# Tuning a minibinder against a Bacteroidota DUF2147 protein

The starting design was a 93-residue minibinder that laid a four-stranded sheet and a loop against a loop-rich surface of its target, a DUF2147 domain-containing protein from Bacteroidota.

Target sequence: MKKAFFTLILTTVGICGAYAQIYVEGVKIGPDNTGQYIELDPQFRTDGRCTFKVDYGQSNPKEDHVTDENGKRFDFRSLVDGLNTFYAEGWEVAQITVVESGRRYLLKRRF

Starting binder: MNEEILKEYEEAIKDIPELKGNEDDEYHQVVIIDGIKFSTNTYLEGDNYMIKFFLKKDGKVIVKRATVPKKEATKEKRKKIILELAKEALEEQ

This is the structural model for those sequences.
């Protein structure tokens, strides 16, 4: 009984830690500091890799790049690689808006 | 106190690279001094370089930023700005 209970607790904690983490300006974003929506603005390197500006409702709109935990802008292999990463973290595309500079992606939290 | 930490940081960033002047520019460095993480990132945003600085201690992050016009962005000016941002972040904590 104790062994089975301990195993279940470890599995639950492991599942929570298995997903990719999303940082904005070195700050992890999640349920504690985001609302139901975020907006992504993709930026592209010369080789097609993608970085993102994001609006998650942060107080300073210029603190807006998706980064690693150290503040380095995160390079996704492509736009779709980035969207799939956000989907894995519980965000799905709700709307795509075409603007002069390209496309903006409104994402909604699935839960 | 903070002056000694800043002098150690200044030595750690003395040899920053030149920038190409295009969308692939990224300078990023992490230095750890006395358990404090000093991170800086520089990239092109329009006609300006954005210089960001991150001070991370005990799970808390302080972010400082400045811009410098692309044609004024010498190594010396960028280093000076990074150090000013680091000083501001240390004073804020």
């Amino acid at each position: 009984m104790k062994k089975a209970f301990f195993t279940l607790i470890l599995t639950t904690v492991g599942i929570c830690g298995a997903y990719a983490q999303i940082y904005v300006e070195g700050v992890k974003i999640g349920p504690d500091n985001t609302g139901q929506y975020i907006e992504l603005d993709p930026q592209f390197r010369t080789d097609g890799r993608c970085t993102f500006k994001v609006d998650y409702g942060q107080s300073n709109p210029k603190e807006d790049h998706v980064t690693d935990e150290n503040g380095k802008r995160f390079d996704f292999r492509s736009l779709v690689d980035g969207l799939n990463t956000f989907y894995a973290e519980g965000w799905e595309v709700a709307q795509i808006t075409v603007v002069e500079s390209g496309r903006r992606y409104l994402l909604k939290r699935r839960f | 106190m903070n002056e000694e930490i800043l002098k150690e940081y200044e030595e750690a960033i003395k040899d920053i690279p030149e920038l190409k002047g295009n969308e692939d520019d990224e300078y990023h460095q992490v230095v750890i001094i006395d358990g404090i993480k000093f991170s800086t990132n520089t990239y092109l945003e329009g006609d300006n370089y954005m210089i960001k600085f991150f001070l991370k201690k005990d799970g808390k992050v302080i972010v400082k930023r400045a811009t410098v016009p692309k044609k004024e962005a010498t190594k010396e000016k960028r280093k000076k700005i990074i150090l000013e941002l680091a000083k501001e972040a240390l004073e804020e904590q």

The binder's acidic loop placed E23 and D24 against target T46, while E26 formed salt bridges with target R45 and R73. On the sheet, H28, V30, K37, Y43, F54 and K56 lined the target loop from E69 to R73. Binder E45, K52 and R65 paired with the opposite charges of target K53, E25 and E63, respectively.

All structures and outcomes here were computed, not measured.

## 1. E26A/Y43F

Binder E26 bridged target R45 and R73, and Y43 rested against target H65 and R73. Predicted affinity after E26A/Y43F was sharply reduced.

No reliable pose emerged. Removing a carboxylate from between two arginines could explain that, although the tyrosine hydroxyl went too.

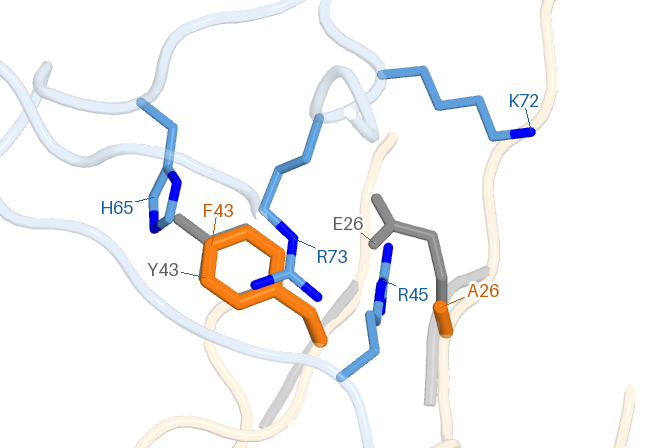
E26A/Y43F laid onto the starting pose, with old side chains gray, new ones orange, and target R45, H65, K72 and R73 blue. Only one of the repeated predictions is pictured each time, with dashes for its possible hydrogen bonds; a bond that most other predictions lack is treated as absent in the text.

## 2. N41A/K56D

Binder N41 only grazed target G71, K72 and R73, while K56 hydrogen-bonded to the backbone of target E69. With N41A/K56D, the binder was predicted to hold the target much more loosely.

Its placement was uncertain. Aspartate cannot replace lysine as a hydrogen-bond donor and may be repelled by nearby target glutamates, but N41A could also have contributed.

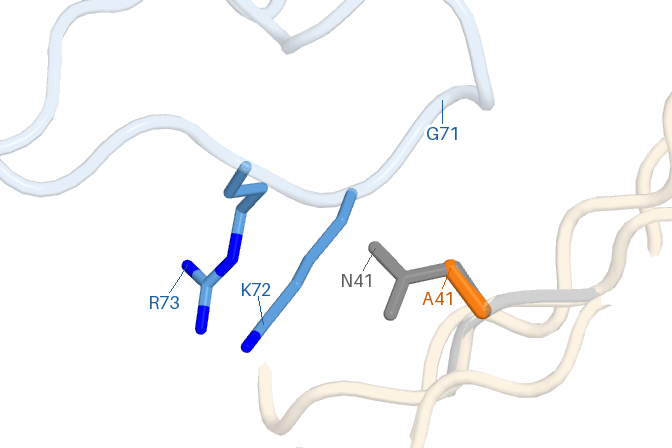
N41A laid onto the starting pose, beside target G71, K72 and R73.

## 3. E23S/H28T

Binder E23 touched target T46 and made a backbone hydrogen bond to target R45; H28 lay against target N70 and K72. The variant was expected to associate less readily than the starting design.

S23 hardly reached the target, and T28 kept only target K72. Binder D24 also lost its packing against target T46. The shorter side chains probably gave up more than was gained from a new bond between binder K56 and the target G26 backbone.

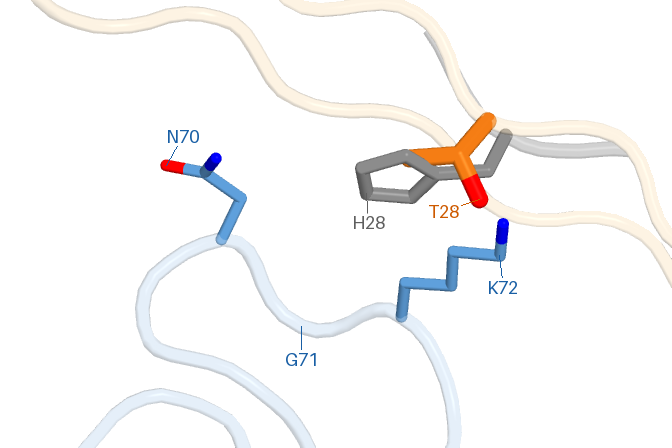
H28T beside target N70, G71 and K72.

## 4. E26K/K37R

Binder E26 paired with the two target arginines, and K37 hydrogen-bonded to target N70. In the computational screen, E26K/K37R was predicted to weaken binding greatly.

The complex could not be modelled with confidence. A lysine facing target R45 and R73 suggests charge repulsion, though the effect of K37R was not separated out.

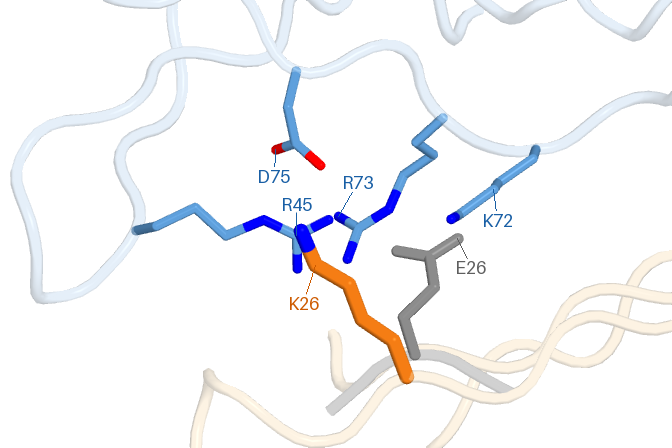
E26K laid onto the starting pose, near target R45, K72, R73 and D75.

## 5. E23Q/Y43F

Binder E23 contacted target R45 and T46, and Y43 leaned on target H65 and R73. Predicted affinity after E23Q/Y43F was essentially unchanged, so the starting design remained the current lead.

Q23 kept the old contacts, added packing against target R45 and bonded to the target F44 backbone. F43 packed as tyrosine had. The hydroxyl therefore looked dispensable, which points toward E26A as the problem in design 1.

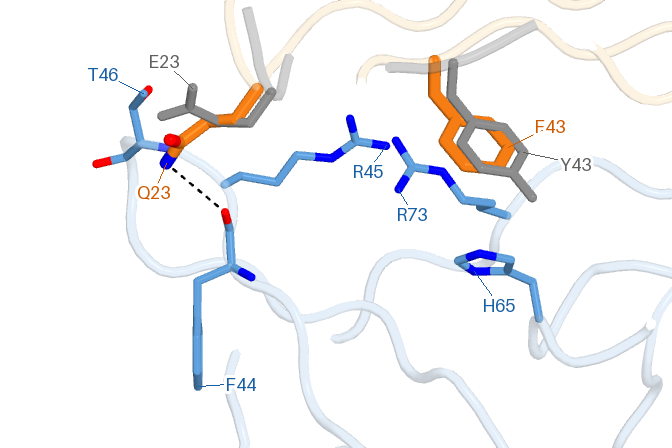
E23Q/Y43F with target F44, R45, T46, H65 and R73.

## 6. E23I/E26N

Both glutamates belonged to the binder loop, E23 by target R45 and T46, and E26 between target R45 and R73. With E23I/E26N, modelled binding was looser.

There was no dependable pose to inspect. Asparagine is polar but cannot form salt bridges, consistent with a need for negative charge at position 26. The isoleucine's share was unknown.

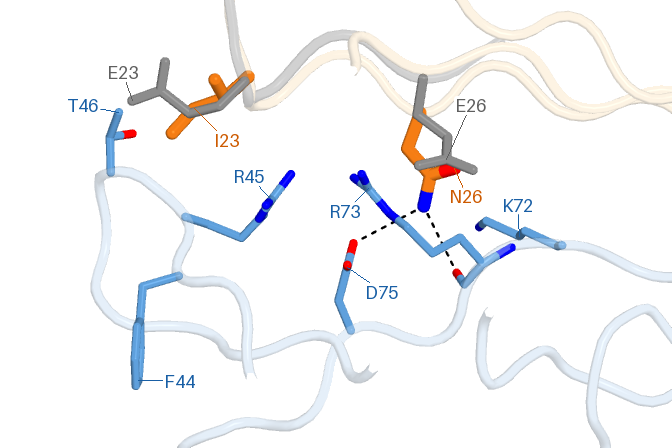
E23I/E26N near target F44, R45, T46 and R73.

## 7. D24F/E45L

Binder D24 hydrogen-bonded to both the backbone and side chain of target T46, while E45, on strand 2, paired with target K53. This variant was expected to associate less readily than the current lead.

Its binding mode was unresolved. Neither hydrophobic side chain can reproduce those polar interactions, so either substitution could have been costly.

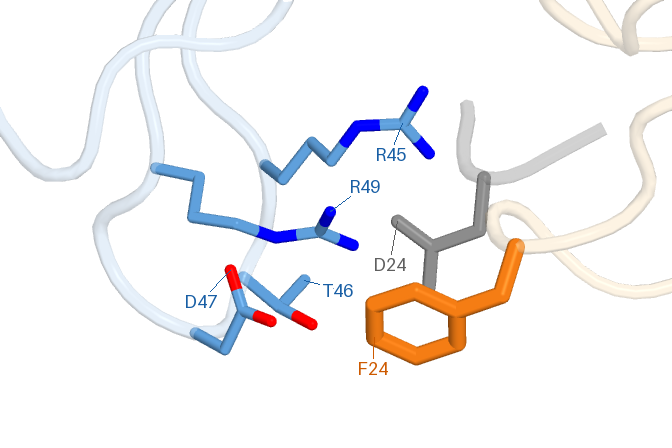
D24F near target R45, T46, D47 and R49.

## 8. Y43W/F54Q

Binder Y43 sat against target H65 and R73, and F54, on strand 3, covered target E25 and G71. The calculations predicted that Y43W/F54Q would weaken binding severely.

No convincing arrangement was found. Tryptophan may have been too bulky at one site, or glutamine a poor substitute for a flat ring at the other.

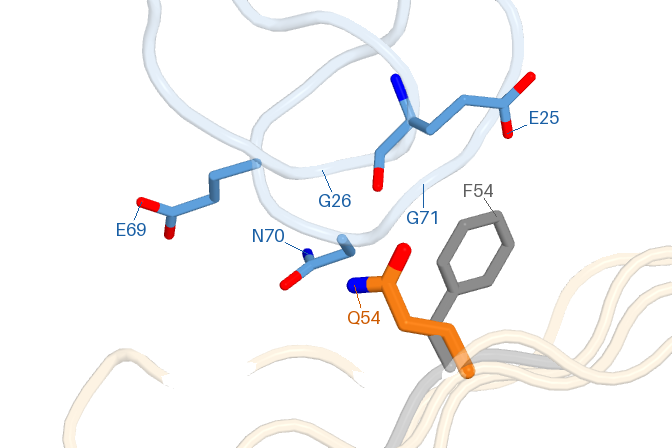
F54Q among target E25, G26, E69, N70 and G71.

## 9. E23Q/F54Y

Binder E23 met target R45 and T46, while F54 packed against target E25 and G71. Predicted affinity after E23Q/F54Y improved, and this design became the current lead.

Y54 preserved the ring's packing and added a hydrogen bond to target E25. Q23 again bonded to the target F44 backbone, its amide offering a donor that glutamate lacks. Binder K52 also gained a salt bridge with target D64. These additions plausibly helped, though neither substitution was tested alone.

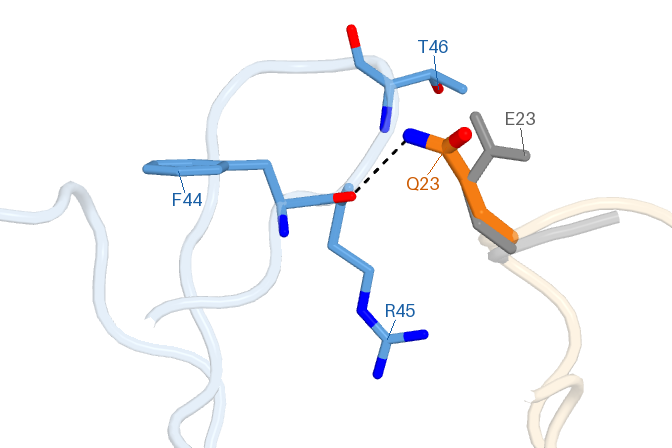
E23Q beside target F44, R45 and T46.

## 10. K37L/E45A

On binder strand 2, K37 hydrogen-bonded to target N70 and E45 paired with target K53. With K37L/E45A, the binder was predicted to hold on far more loosely than the current lead.

The pose was too uncertain to interpret. Stripping two polar anchors from one strand was the likely cost.

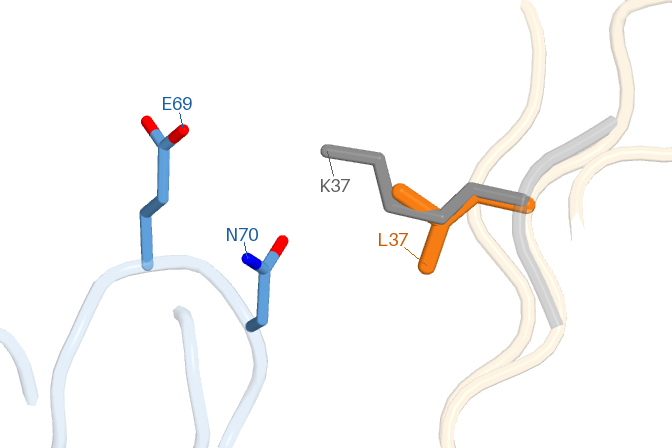
K37L laid onto the current lead's pose, near target E69 and N70.

## 11. E26Y/H28W

Binder E26 engaged target R45 and R73, and H28 touched target N70 and K72. The doubly aromatic variant was expected to associate much less readily than the current lead.

It could not be placed reliably. As in every replacement of E26, the negative charge was gone, and the larger rings may also have crowded the target.

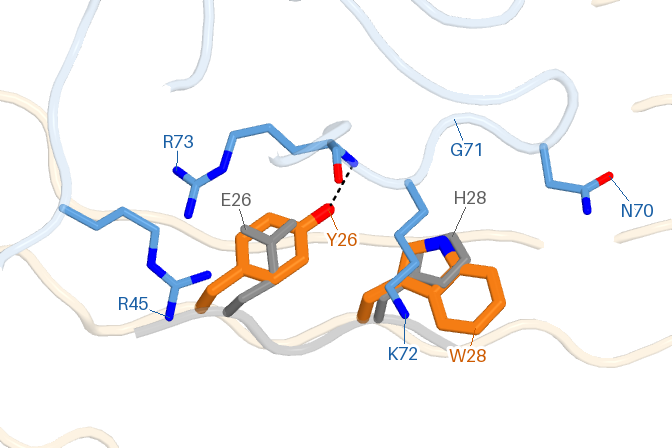
E26Y/H28W with target R45, N70, G71, K72 and R73.

## 12. D25E/N41Y

Binder D25 only brushed target R45 and R73, while N41 hydrogen-bonded to the target G71 backbone in the current lead. In the screen, D25E/N41Y was predicted to weaken binding.

Binder E25 made no lasting contact, and Y41 packed against target K72 and R73, bonding to the latter. The pose shifted, adding polar contacts with target H65, E69 and N70 but breaking binder Q23's bonds to target F44 and R45. Accommodating the ring may have pulled the binder loop out of position.

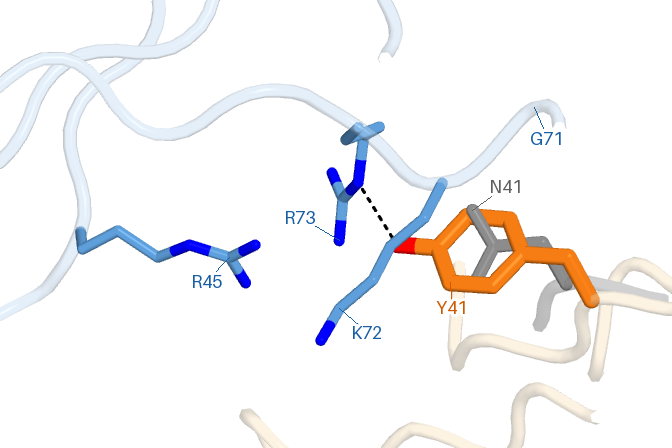
N41Y near target R45, G71, K72 and R73.

## 13. V30M/R65Y

Binder V30 touched target N70, and R65, on strand 4, lay against target K62 while pairing with target E63. Computed affinity after V30M/R65Y improved, and both substitutions joined the current lead.

M30 only skimmed target N70, whereas Y65 packed against target N60 and K62. Binder H28 gained contact with target G71. The new packing may have outweighed the lost salt bridge, the loss of Q23's backbone bond to target R45, and binder E45's approach to the like-charged target D64.

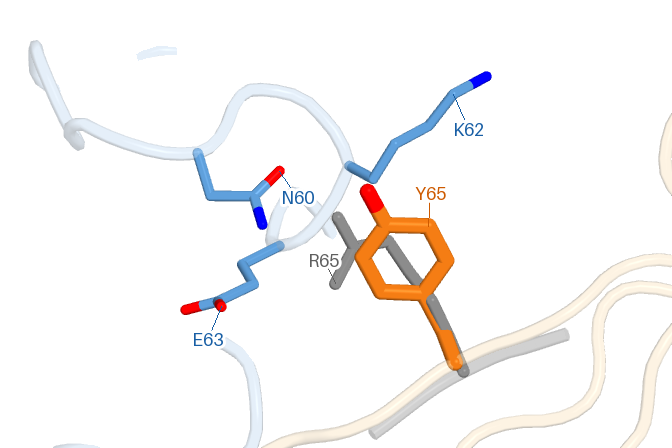
R65Y beside target N60, K62 and E63.

## 14. Q23E/Y65N

Binder Q23 bonded to the target F44 backbone and touched target T46; Y65 rested on target N60 and K62. With Q23E/Y65N, modelled binding was looser.

E23 kept only target T46, and N65 exchanged packing for a hydrogen bond to target E63. Binder K52 also lost its salt bridge with target D64 and its packing on target E25. Losing either the donor at 23 or the nonpolar surface at 65 could account for the result.

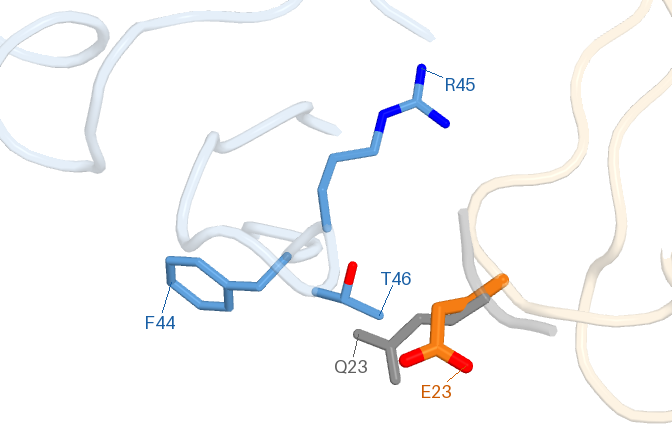
Q23E beside target F44, R45 and T46.

## 15. F38L/Y65L

Binder F38, on strand 2, had no consistent target contact, while Y65 touched target N60 and K62. The variant was expected to associate more readily than the current lead, and replaced it.

L38 likewise stayed off the target, L65 packed against target K62, and binder H28 traded contact with target G71 for a bond to the target N70 backbone. Leucine may suit lysine's aliphatic stem, or L38 may have adjusted the sheet. The contacts alone did not settle it.

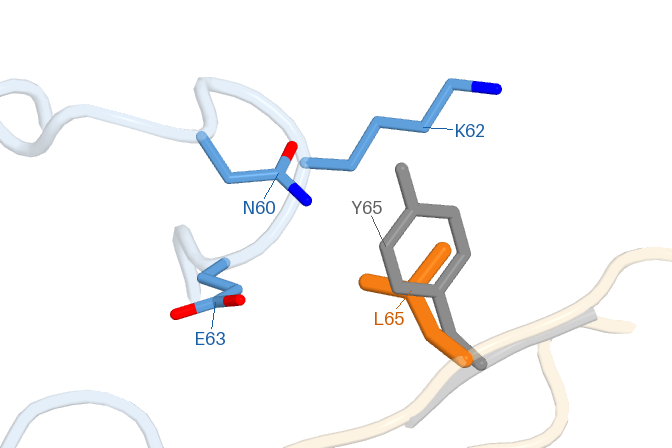
Y65L beside target N60, K62 and E63.

## 16. H28D/K56S

Binder H28 bonded to the target N70 backbone and packed against target N70 and K72; K56 reached the backbones of target G26 and E69. The screen predicted that H28D/K56S would weaken binding markedly.

D28 retained only target K72, S56 found no stable partner, and binder N41 lost its bond to target G71. Both replacements were probably too short to reach the target backbone.

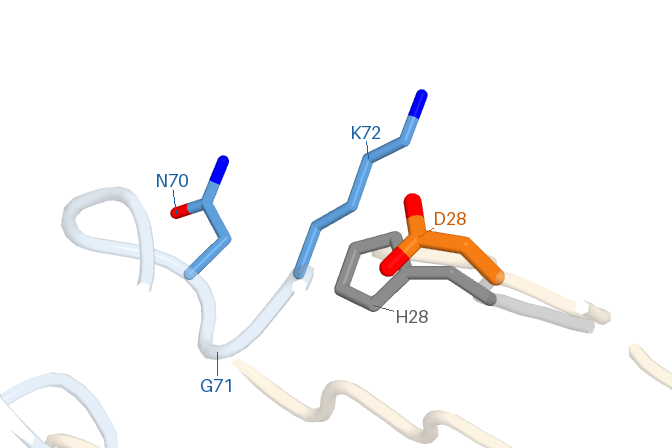
H28D beside target N70, G71 and K72.

## 17. N41E/V61Y

Binder N41 bonded to the target G71 backbone, and V61, on strand 4, touched target V27. Predicted affinity after N41E/V61Y was greatly reduced.

E41 gained a salt bridge and a backbone bond with target R73, while Y61 settled on target G26. However, binder E26 lost its packing and backbone bond with target R73, and H28 lost its bond to target N70. E41 may have competed with E26 for that arginine, though the bulkier Y61 could also have disturbed the fit.

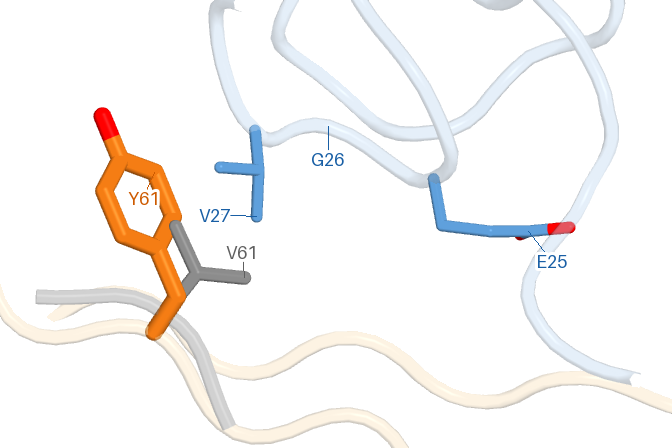
V61Y near target E25, G26 and V27.

## What this target wants from a binder

Design 15 was the best overall, carrying E23Q/V30M/F38L/F54Y/R65L. It had a confidently modelled interface and was predicted to bind far better than the starting design.

Final binder: MNEEILKEYEEAIKDIPELKGNQDDEYHQMVIIDGIKLSTNTYLEGDNYMIKFYLKKDGKVIVKLATVPKKEATKEKRKKIILELAKEALEEQ

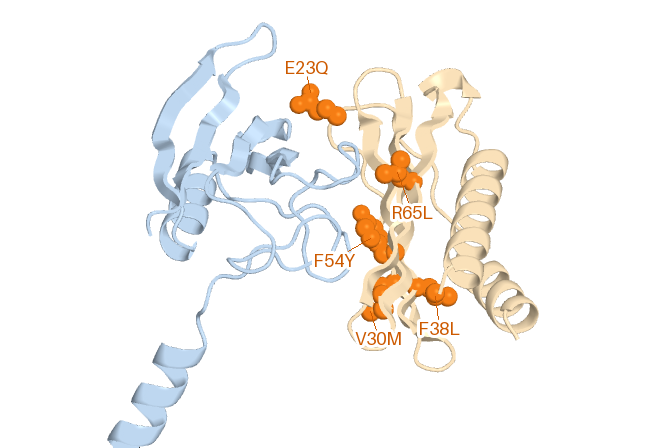
The final complex, with the target pale blue, the binder pale orange and side chains that differ from the start as orange spheres.

Substitutions came in pairs, so preferences at single positions are inferences. In the binder loop, the predictions favor an acid at 26 between target R45 and R73, aspartate at 24 against target T46, and glutamine at 23 to reach the target F44 backbone.

Across the sheet, they favor keeping H28, K37, N41 and K56 as hydrogen-bond partners for the target's E69 to G71 stretch, along with the salt bridges from binder E45 and K52. They also favor tyrosine or phenylalanine at 43, tyrosine at 54 beside target E25, and an uncharged packing residue such as leucine at 65 against target K62.

The predictions argue against neutralizing or reversing the charge of binder E26, shortening side chains that reach the target backbone, and swapping polar anchors for hydrophobic ones. Designs that gained new contacts at binder position 41 while disrupting the surrounding network were also predicted to bind more weakly.